# Mutational analysis of a minibinder against Pseudomonas exoenzyme S synthesis protein B

The target, exoenzyme S synthesis protein B from Pseudomonas, had the sequence: MRRAATCALVASALLGCVSQPAAPEHTLDLTGTVSSRLVLTQAAYVRVRVYEVSQGQPRQVATSDYRVSALPLGVQFKVPATKDRQWLIKSELAWSQAGSVQARGWQQGVPGQAVHLQLSPLTCYPNCRINRPQ

The starting design was an 83-residue minibinder: MSRRELFAELEEFADEFEVNIRAGAEPEAGGPLFQSIARTRDPSLEEERRELARRYPGAGDGDEAFSEAIDRFRERVLAALAA

In silico complex, binder last:
């Protein structure tokens, strides 16, 4: 009686460890929001890119893409844990996943603080296009 | 250079330049942005790049006007490359 219950409990415990991050132990969560004065009248694609700045040299360390019908949008990234470094964060909005950027925002981030990205329209908004071949 | 390649360069150029300015980076030799400006053979474009770098307003404020200046500079470099 007791041996069957013990086997079941042990098997359940061992199966729970498969999803551990493969990343180094030096990551932390960067959280925040993307907002705008713009009122979205259609679905949009928001891309957020995070750059780590080290000795004045930026390096992209995270990117996320979101499909949204409204703002604000909550965001979260795993980034390298750096105690005294800053991140430079860019948000972009477009009407399709590969579309031209319509609005953009920049924010510096520091460890332990949420970021608040404000999208501002480009001068060509809402009809930004680069001459893309058909 | 094809129109498609010029489009891709335009998008990356503006992003690379603005990222470097906001990070406080000095130009590194051999970077695609600085090579693109050099390909124009127009020294006034490199002078404009340095002027934009000098007047960067700092984080968290007034970014729309600065990003618009970057966009206008991007258009000038592309016009020079297309000429």
């Amino acid at each position: 009686m007791r041996r069957a219950a013990t086997c079941a409990l042990v098997a359940s415990a061992l199966l729970g460890c498969v999803s551990q991050p493969a990343a180094p132990e030096h990551t932390l969560d960067l959280t925040g929001t993307v907002s705008s004065r713009l009122v979205l009248t259609q679905a949009a694609y928001v891309r957020v890119r995070v750059y780590e700045v080290s000795q004045g040299q930026p390096r992209q360390v995270a990117t996320s893409d979101y499909r949204v019908s409204a703002l604000p949008l909550g965001v979260q990234f795993k980034v390298p844990a750096t105690k005294d470094r800053q991140w430079l964060i860019k948000s972009e909005l477009a009407w399709s996943q590969a579309g031209s950027v319509q609005a953009r925002g920049w924010q510096q981030g520091v460890p332990g603080q949420a970021v608040h990205l404000q999208l501002s329209p480009l001068t060509c908004y809402p009809n930004c296009r680069i001459n893309r071949p058909q | 250079m094809s129109r498609r390649e010029l489009f891709a360069e335009l998008e990356e150029f503006a992003d690379e330049f603005e990222v470097n300015i906001r990070a406080g980076a000095e130009p590194e030799a051999g970077g695609p942005l600085f090579q693109s400006i050099a390909r124009t053979r127009d020294p006034s474009l490199e002078e404009e790049r340095r002027e934009l770098a000098r007047r960067y307003p700092g984080a968290g404020d007034g970014d729309e006007a600065f990003s618009e200046a970057i966009d206008r500079f991007r258009e000038r470099v592309l016009a020079a490359l297309a000429a």

The site comprised a face of β-strands carrying target Arg49, Tyr51, Lys90, Arg104 and Trp106, bordered by loops containing Val53, Pro58 and Pro133. The binder met it with helices 1 and 4. All structures and outcomes described here were computed, not measured experimentally. Each design was made from, and compared with, the best design up to that point, termed the baseline.

## 1. A14L

Relative to the starting design, A14L was predicted to favor complex formation. Position 14, in helix 1, made no steady target contact as either alanine or leucine. Elsewhere, binder Glu12 gained a salt bridge with target Arg49, binder Asp61 a hydrogen bond to target Gln107, and binder Arg74 a contact with target Arg104. The benefit was therefore probably indirect, perhaps reflecting how the larger side chain settled the helix. This design became the baseline.

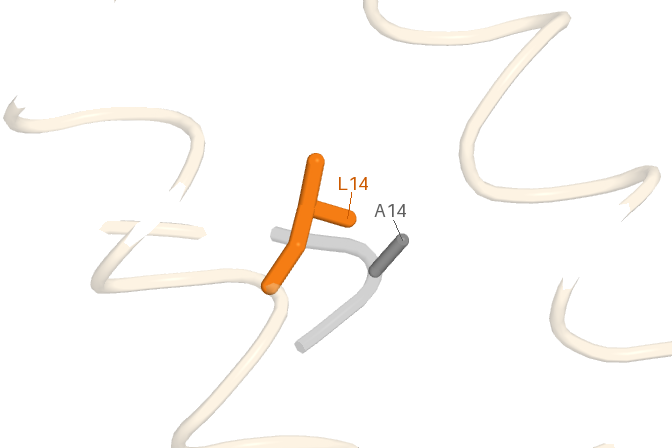
Close-up of A14L, with the old side chain gray and the new one orange; target residues, blue in these views, are too distant to be drawn here. In every panel, a dashed line is a polar contact in that particular model; the text counts only contacts that most of the models share.

## 2. R4V

R4V made the design a much poorer predicted binder than the baseline and was discarded. Arg4, in helix 1, had only grazed target Pro133 and Gln134, and valine made no steady contact. The salt bridge from binder Glu11 to target Arg132 also disappeared, as did the contact of binder Arg22 with target Leu88. Since β-branched valine is a poor helix former, the mutation may have unsettled the helix as a whole.

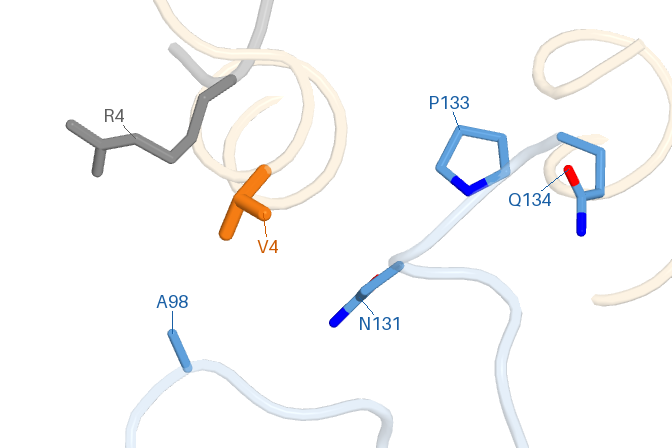
R4V with target Ala98, Asn131, Pro133 and Gln134.

## 3. E75L

Carrying E75L, the binder formed a far weaker modelled interaction than the baseline, and the mutation was dropped. Glu75, in helix 4, had lightly brushed target Ile130. Although leucine would ordinarily suit such a hydrophobic neighbor, the variant could not be placed reliably on the target. The slight original contact did not explain so large an effect.

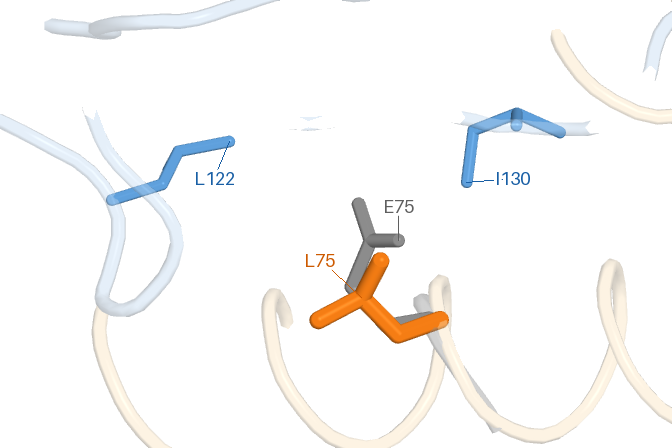
E75L, overlaid on the earlier design's pose, with target Leu122 and Ile130.

## 4. R22M

For R22M, predicted binding deteriorated sharply, and the baseline was kept. Arg22, in helix 1, lay against target Leu88 and Trp106, and methionine retained those contacts, so the packing partners did not account for the loss. Arginine can stack its charged guanidinium group on an aromatic ring, which may have mattered beside the tryptophan.

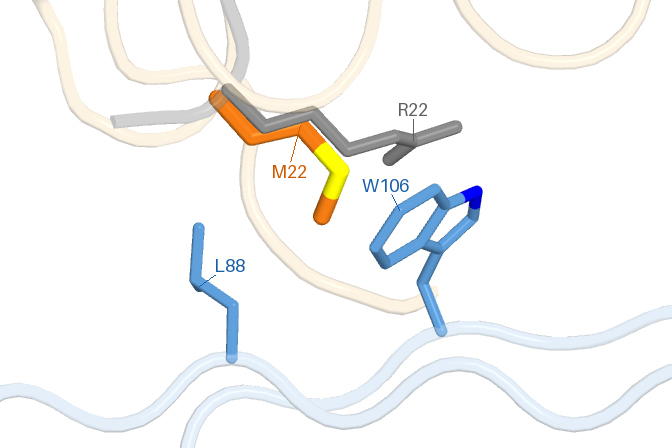
R22M with target Leu88 and Trp106.

## 5. D71F

With D71F in place, the binder was predicted to underperform the baseline, which was retained. Asp71, in helix 4, had formed a salt bridge with target Arg104, whereas phenylalanine rested against target Leu122 and Thr123. The binder shifted, its Glu18 took over the pairing with Arg104, and its contacts from Arg3, Glu11 and Arg74 were lost. The new packing apparently could not compensate for the original charge pair and pose.

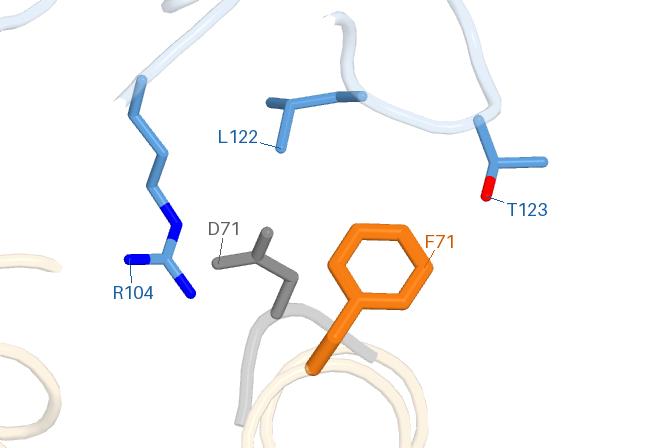
D71F with target Arg104, Leu122 and Thr123.

## 6. E18R

Taken on its own, E18R appeared to strongly disfavor binding in the model and was not kept. Glu18, in helix 1, had both lain against target Trp106 and hydrogen-bonded to it. With arginine, no dependable binding arrangement emerged. Charge reversal near target Lys90 and Arg104 plausibly introduced repulsion, and arginine cannot accept a hydrogen bond from the indole.

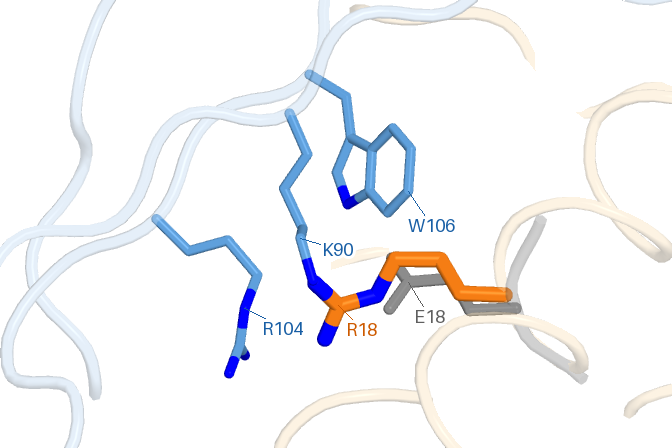
E18R, overlaid on the earlier design's pose, with target Lys90, Arg104 and Trp106.

## 7. R3E/D15N

Relative to the baseline, R3E/D15N was predicted to disfavor complex formation, and neither helix 1 mutation was retained. Binder position 3 moved from target Pro133 to Arg132. Binder Asp15 had formed salt bridges with target Arg49 and Lys90, while asparagine hydrogen-bonded to target Tyr51 and Lys90. Removing the charge relieved an unfavorable approach to target Glu92, but the pose shifted and other contacts fell away. The lost salt bridges were a plausible cause, although the mutations were not tested separately.

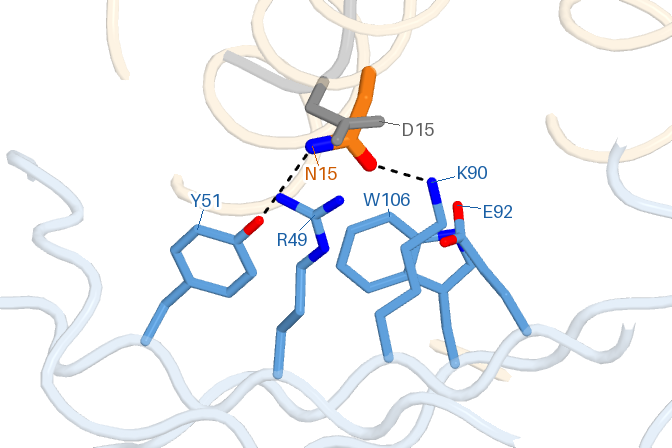
D15N with target Arg49, Tyr51, Lys90, Glu92 and Trp106.

## 8. E12L

E12L yielded a poorer predicted binder than the baseline and was set aside. Glu12, in helix 1, had paired with target Arg49, whereas leucine found no lasting partner. An acid presumably suited this basic edge of the site better than a hydrocarbon side chain.

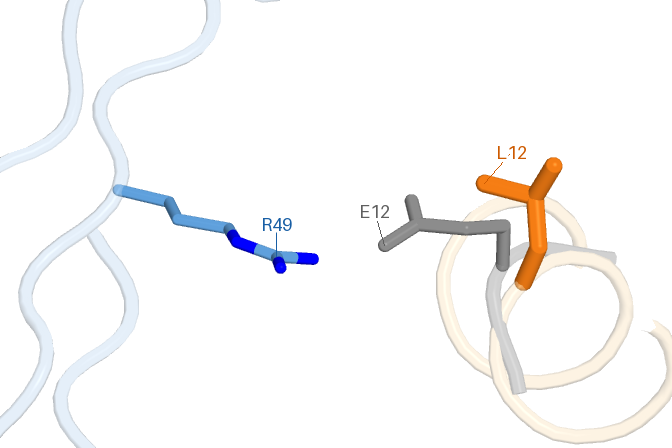
E12L with target Arg49.

## 9. N20S

Carrying N20S, the binder formed a stronger modelled interaction than the baseline and replaced it. Asn20, in helix 1, had rested on target Pro58, which serine only skimmed. Binder Glu16 now lay against that proline, and binder Arg4 against target Pro133. The smaller residue may have let the helix sit more comfortably beside the loop. The salt bridge from binder Glu12 to target Arg49 was lost, suggesting that this particular pairing was dispensable.

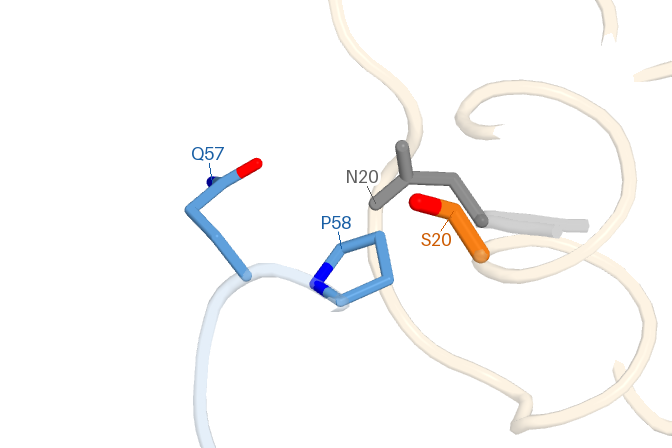
N20S with target Gln57 and Pro58.

## 10. F7L/E11K

For F7L/E11K, predicted binding deteriorated, and both helix 1 mutations were dropped. Binder Phe7 had covered the target loop from Ile130 to Pro133, with which leucine kept no steady contact. Binder Glu11 had formed a salt bridge with target Arg132, whereas lysine brought a positive charge near target Arg49 and Lys90. The pose shifted, and binder Arg3 and Arg4 lost hold of target Pro133. Lost aromatic packing, charge repulsion or both could have been responsible.

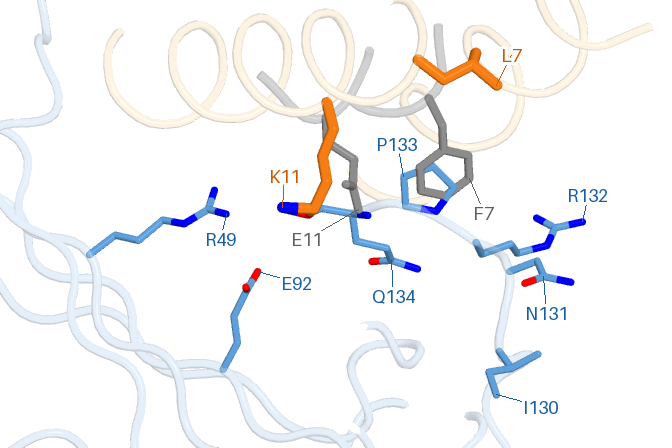
F7L/E11K with target Arg49, Glu92 and the segment from Ile130 to Gln134.

## 11. R3V

With R3V in place, the binder was predicted to roughly match the baseline, which was left unchanged. Valine lay against target Pro133 as arginine had, and binder Glu75 gained a contact with target Ile130. This position at the start of helix 1 seemed to need only some nonpolar surface for the proline, rather than a positive charge.

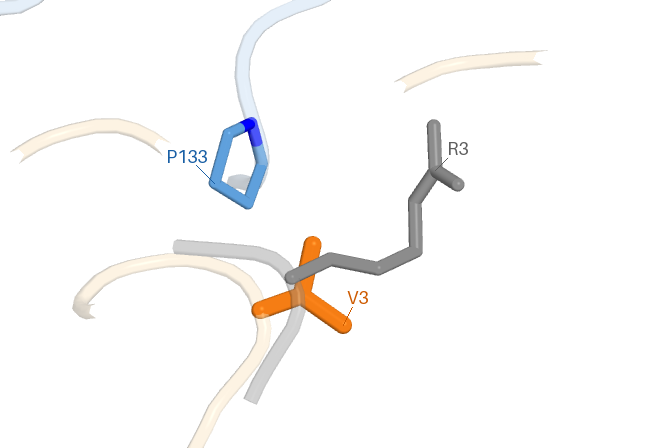
R3V with target Pro133.

## 12. E18Q

In isolation, E18Q appeared to disfavor binding in the model and was discarded. Glutamine preserved the hydrogen bond and packing with target Trp106, and binder Asp15 gained packing against target Lys90. Because glutamine closely resembles glutamate in shape, the decline pointed to the negative charge itself. This agreed with the larger predicted loss when E18R reversed that charge.

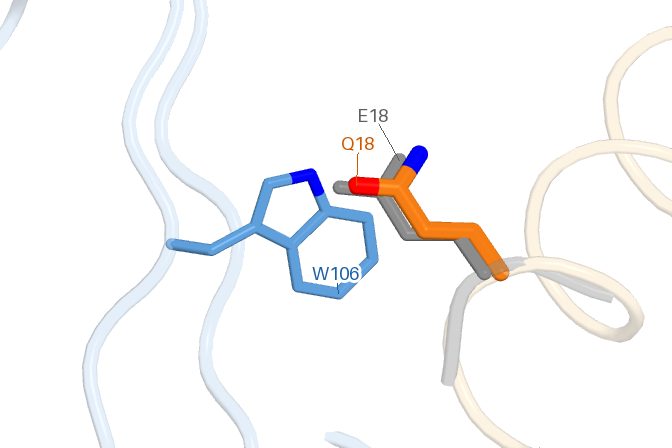
E18Q with target Trp106.

## 13. L6Y

L6Y was predicted to leave complex formation essentially unaffected and was not carried forward. Neither leucine nor tyrosine at this helix 1 position engaged the target steadily, so the aromatic ring added nothing to the interface. Binder Arg4 lost its contact with target Pro133 at no evident cost.

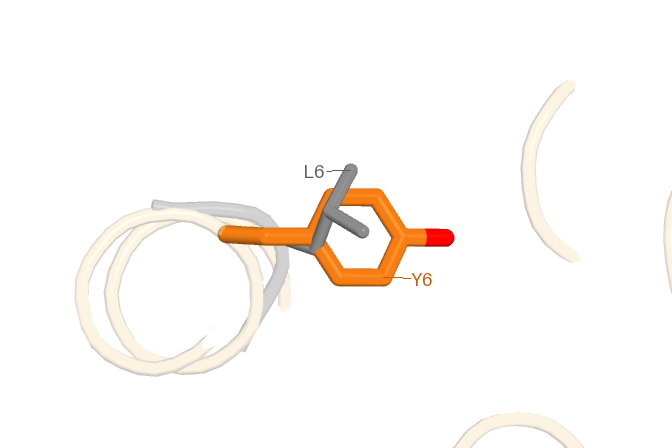
L6Y, with no target residue near enough to be drawn.

## 14. D71V

D71V made the design a poorer predicted binder, and the baseline stood. Valine touched target Arg104 and Leu122 but could not reproduce the salt bridge of aspartate. As with D71F, binder Glu18 paired with Arg104 instead, and binder Arg74 lost its contact there. The similar outcomes for a small and a large hydrophobic residue suggested that position 71 was best served by an acid.

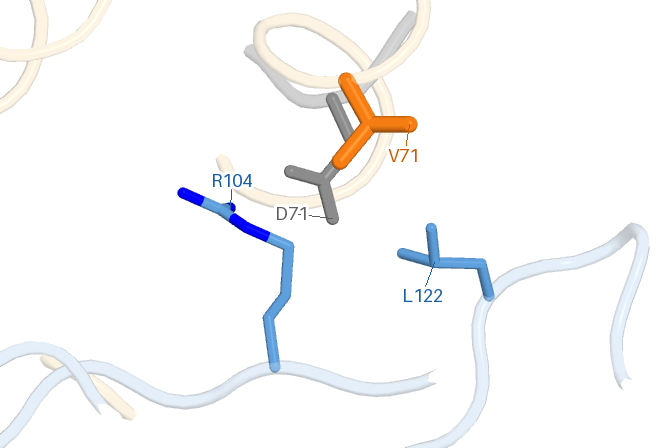
D71V with target Arg104 and Leu122.

## 15. E11N/R22E

Carrying E11N/R22E, the binder formed a weaker modelled interaction than the baseline, and neither mutation was kept. Binder Asn11 gave up the salt bridge with target Arg132, retaining only a glancing contact with that loop. Binder Glu22 left target Leu88 but stayed on Trp106, hydrogen-bonding to it and pairing with Lys90. In the shifted pose, binder Glu18 also paired with target Lys90, while binder Asp15 lost that partner. The new charge pairs may thus have displaced existing ones, although neither mutation could be singled out.

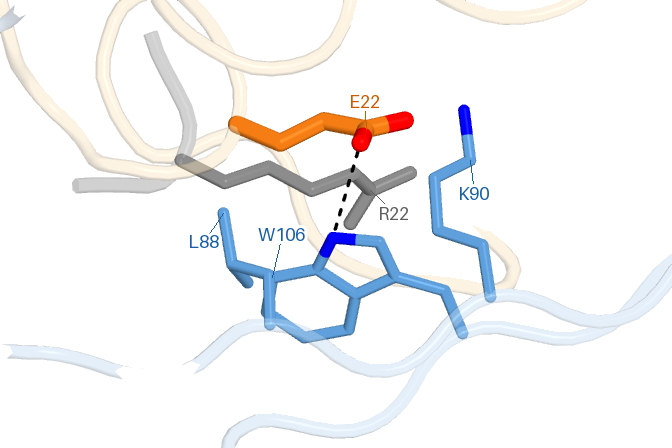
R22E with target Leu88, Lys90 and Trp106.

## 16. E16Q/F66L

For E16Q/F66L, predicted binding improved, and this design became the baseline. Binder Glu16, in helix 1, had simply rested on target Pro58, whereas glutamine, whose amide can act as a donor, hydrogen-bonded to its backbone. Binder Ser20 and the backbone of binder Glu26 gained hydrogen bonds to target Gln57, and binder Asp61 met target Trp106. Position 66, in helix 4, had no steady target contact before or after. Closer engagement of the loop offered one explanation, but an indirect effect of F66L was equally possible.

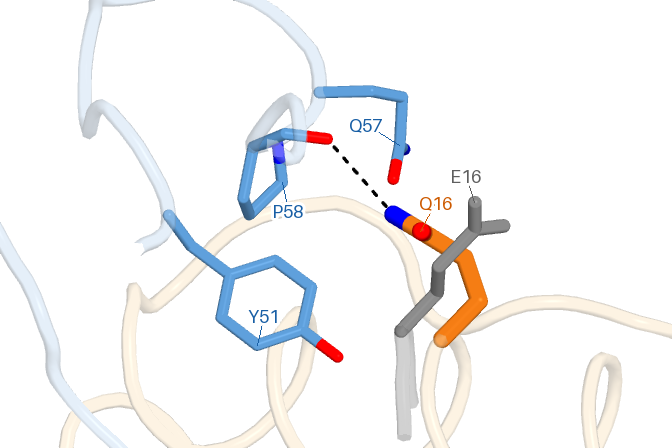
E16Q with target Tyr51, Gln57 and Pro58.

## 17. E18Y/V19A

With E18Y/V19A in place, the binder was predicted to fall far short of the baseline, which was retained. Binder Tyr18 still lay against target Trp106 but lacked the hydrogen bond to it and the salt bridge with target Lys90 that glutamate made in this baseline. Binder Val19 had nestled among target Tyr51, Pro58, Leu88 and Trp106, of which alanine reached only Pro58. The design thus lost both polar anchoring and hydrophobic packing in the middle of helix 1, and their contributions could not be separated.

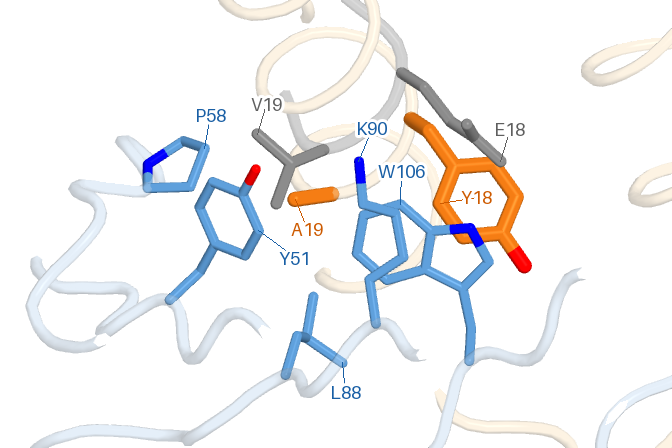
E18Y/V19A with target Tyr51, Pro58, Leu88, Lys90 and Trp106.

## 18. A23L

Taken on its own, A23L was predicted to disfavor binding substantially and was dropped. Ala23, in helix 1, sat against target Val53, and leucine extended the contact to target Leu88. However, the hydrogen bonds from binder Gln16, Ser20 and Glu26 to target Gln57 and Pro58 all disappeared. The added bulk probably wedged the helix away from this loop.

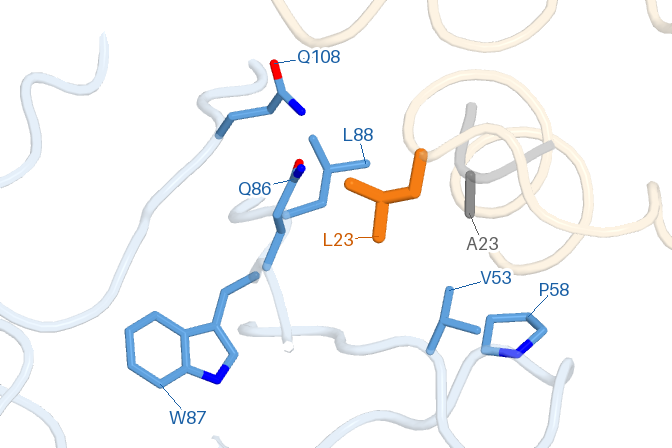
A23L with target Val53, Pro58, Gln86, Trp87, Leu88 and Gln108.

## 19. Q16E/S36I

Q16E/S36I was predicted to leave complex formation about the same, and the baseline was kept. Restoring binder Glu16 exchanged the backbone hydrogen bond to target Pro58 for packing, and the bonds to target Gln57 were lost. Position 36, in helix 2, made no steady contact with either side chain. Possibly in compensation, binder Gly62 formed a backbone hydrogen bond with target Trp106, and binder Glu64 paired with target Arg104. Gln16 therefore seemed not to be essential, at least alongside S36I.

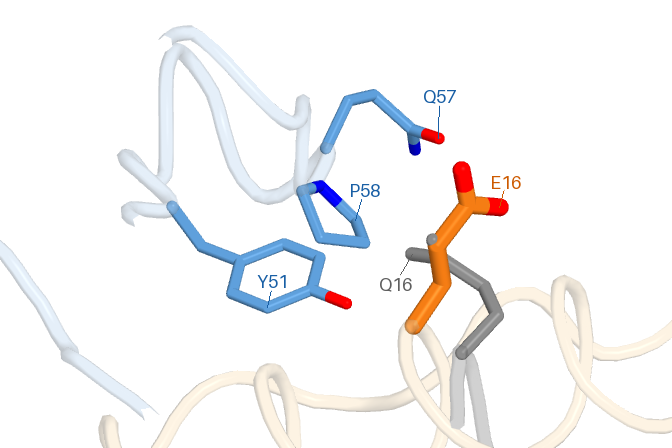
Q16E with target Tyr51, Gln57 and Pro58.

## The best design and the preferences of the target

The best design was design 16, which carried A14L/E16Q/N20S/F66L. It was predicted to bind far better than the starting design, and its interface was modelled with confidence.

Its sequence was: MSRRELFAELEEFLDQFEVSIRAGAEPEAGGPLFQSIARTRDPSLEEERRELARRYPGAGDGDEALSEAIDRFRERVLAALAA

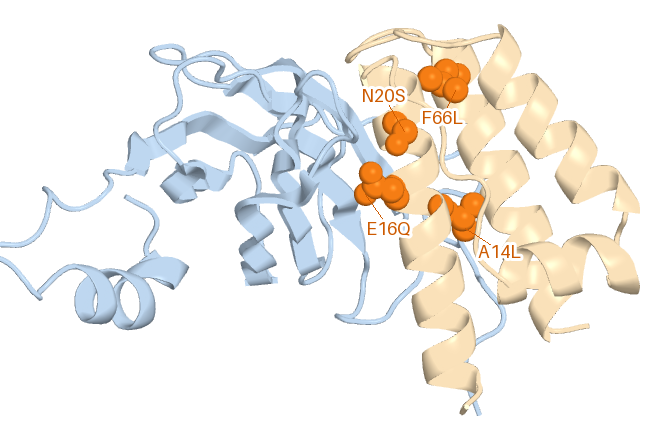
The whole final complex, with the target pale blue, the binder pale orange and side chains that differ from the start as orange spheres.

The predictions favored a binder whose helix 1 combined acidic side chains with closely fitted nonpolar ones. Binder Glu18, serving target Lys90 and Trp106, and binder Asp71, reaching target Arg104 from helix 4, were the best-supported acids. Binder Asp15 paired with target Arg49 and Lys90, and Phe7 and Val19 supplied hydrophobic packing, although these three were changed only in combination. Arginine was preferred at binder position 22, against target Trp106.

Beside the target loop spanning Val53 to Pro58, the predictions favored small residues, namely binder Ser20 and Ala23. Leu14 helped without steady target contact, while positions 3 and 6 tolerated valine and tyrosine, respectively. The changes to avoid were neutralizing or reversing the acids facing the basic patch, adding bulk at position 23, and placing hydrophobic residues at binder positions 4, 12, 22 or 75, even where the original contact looked slight.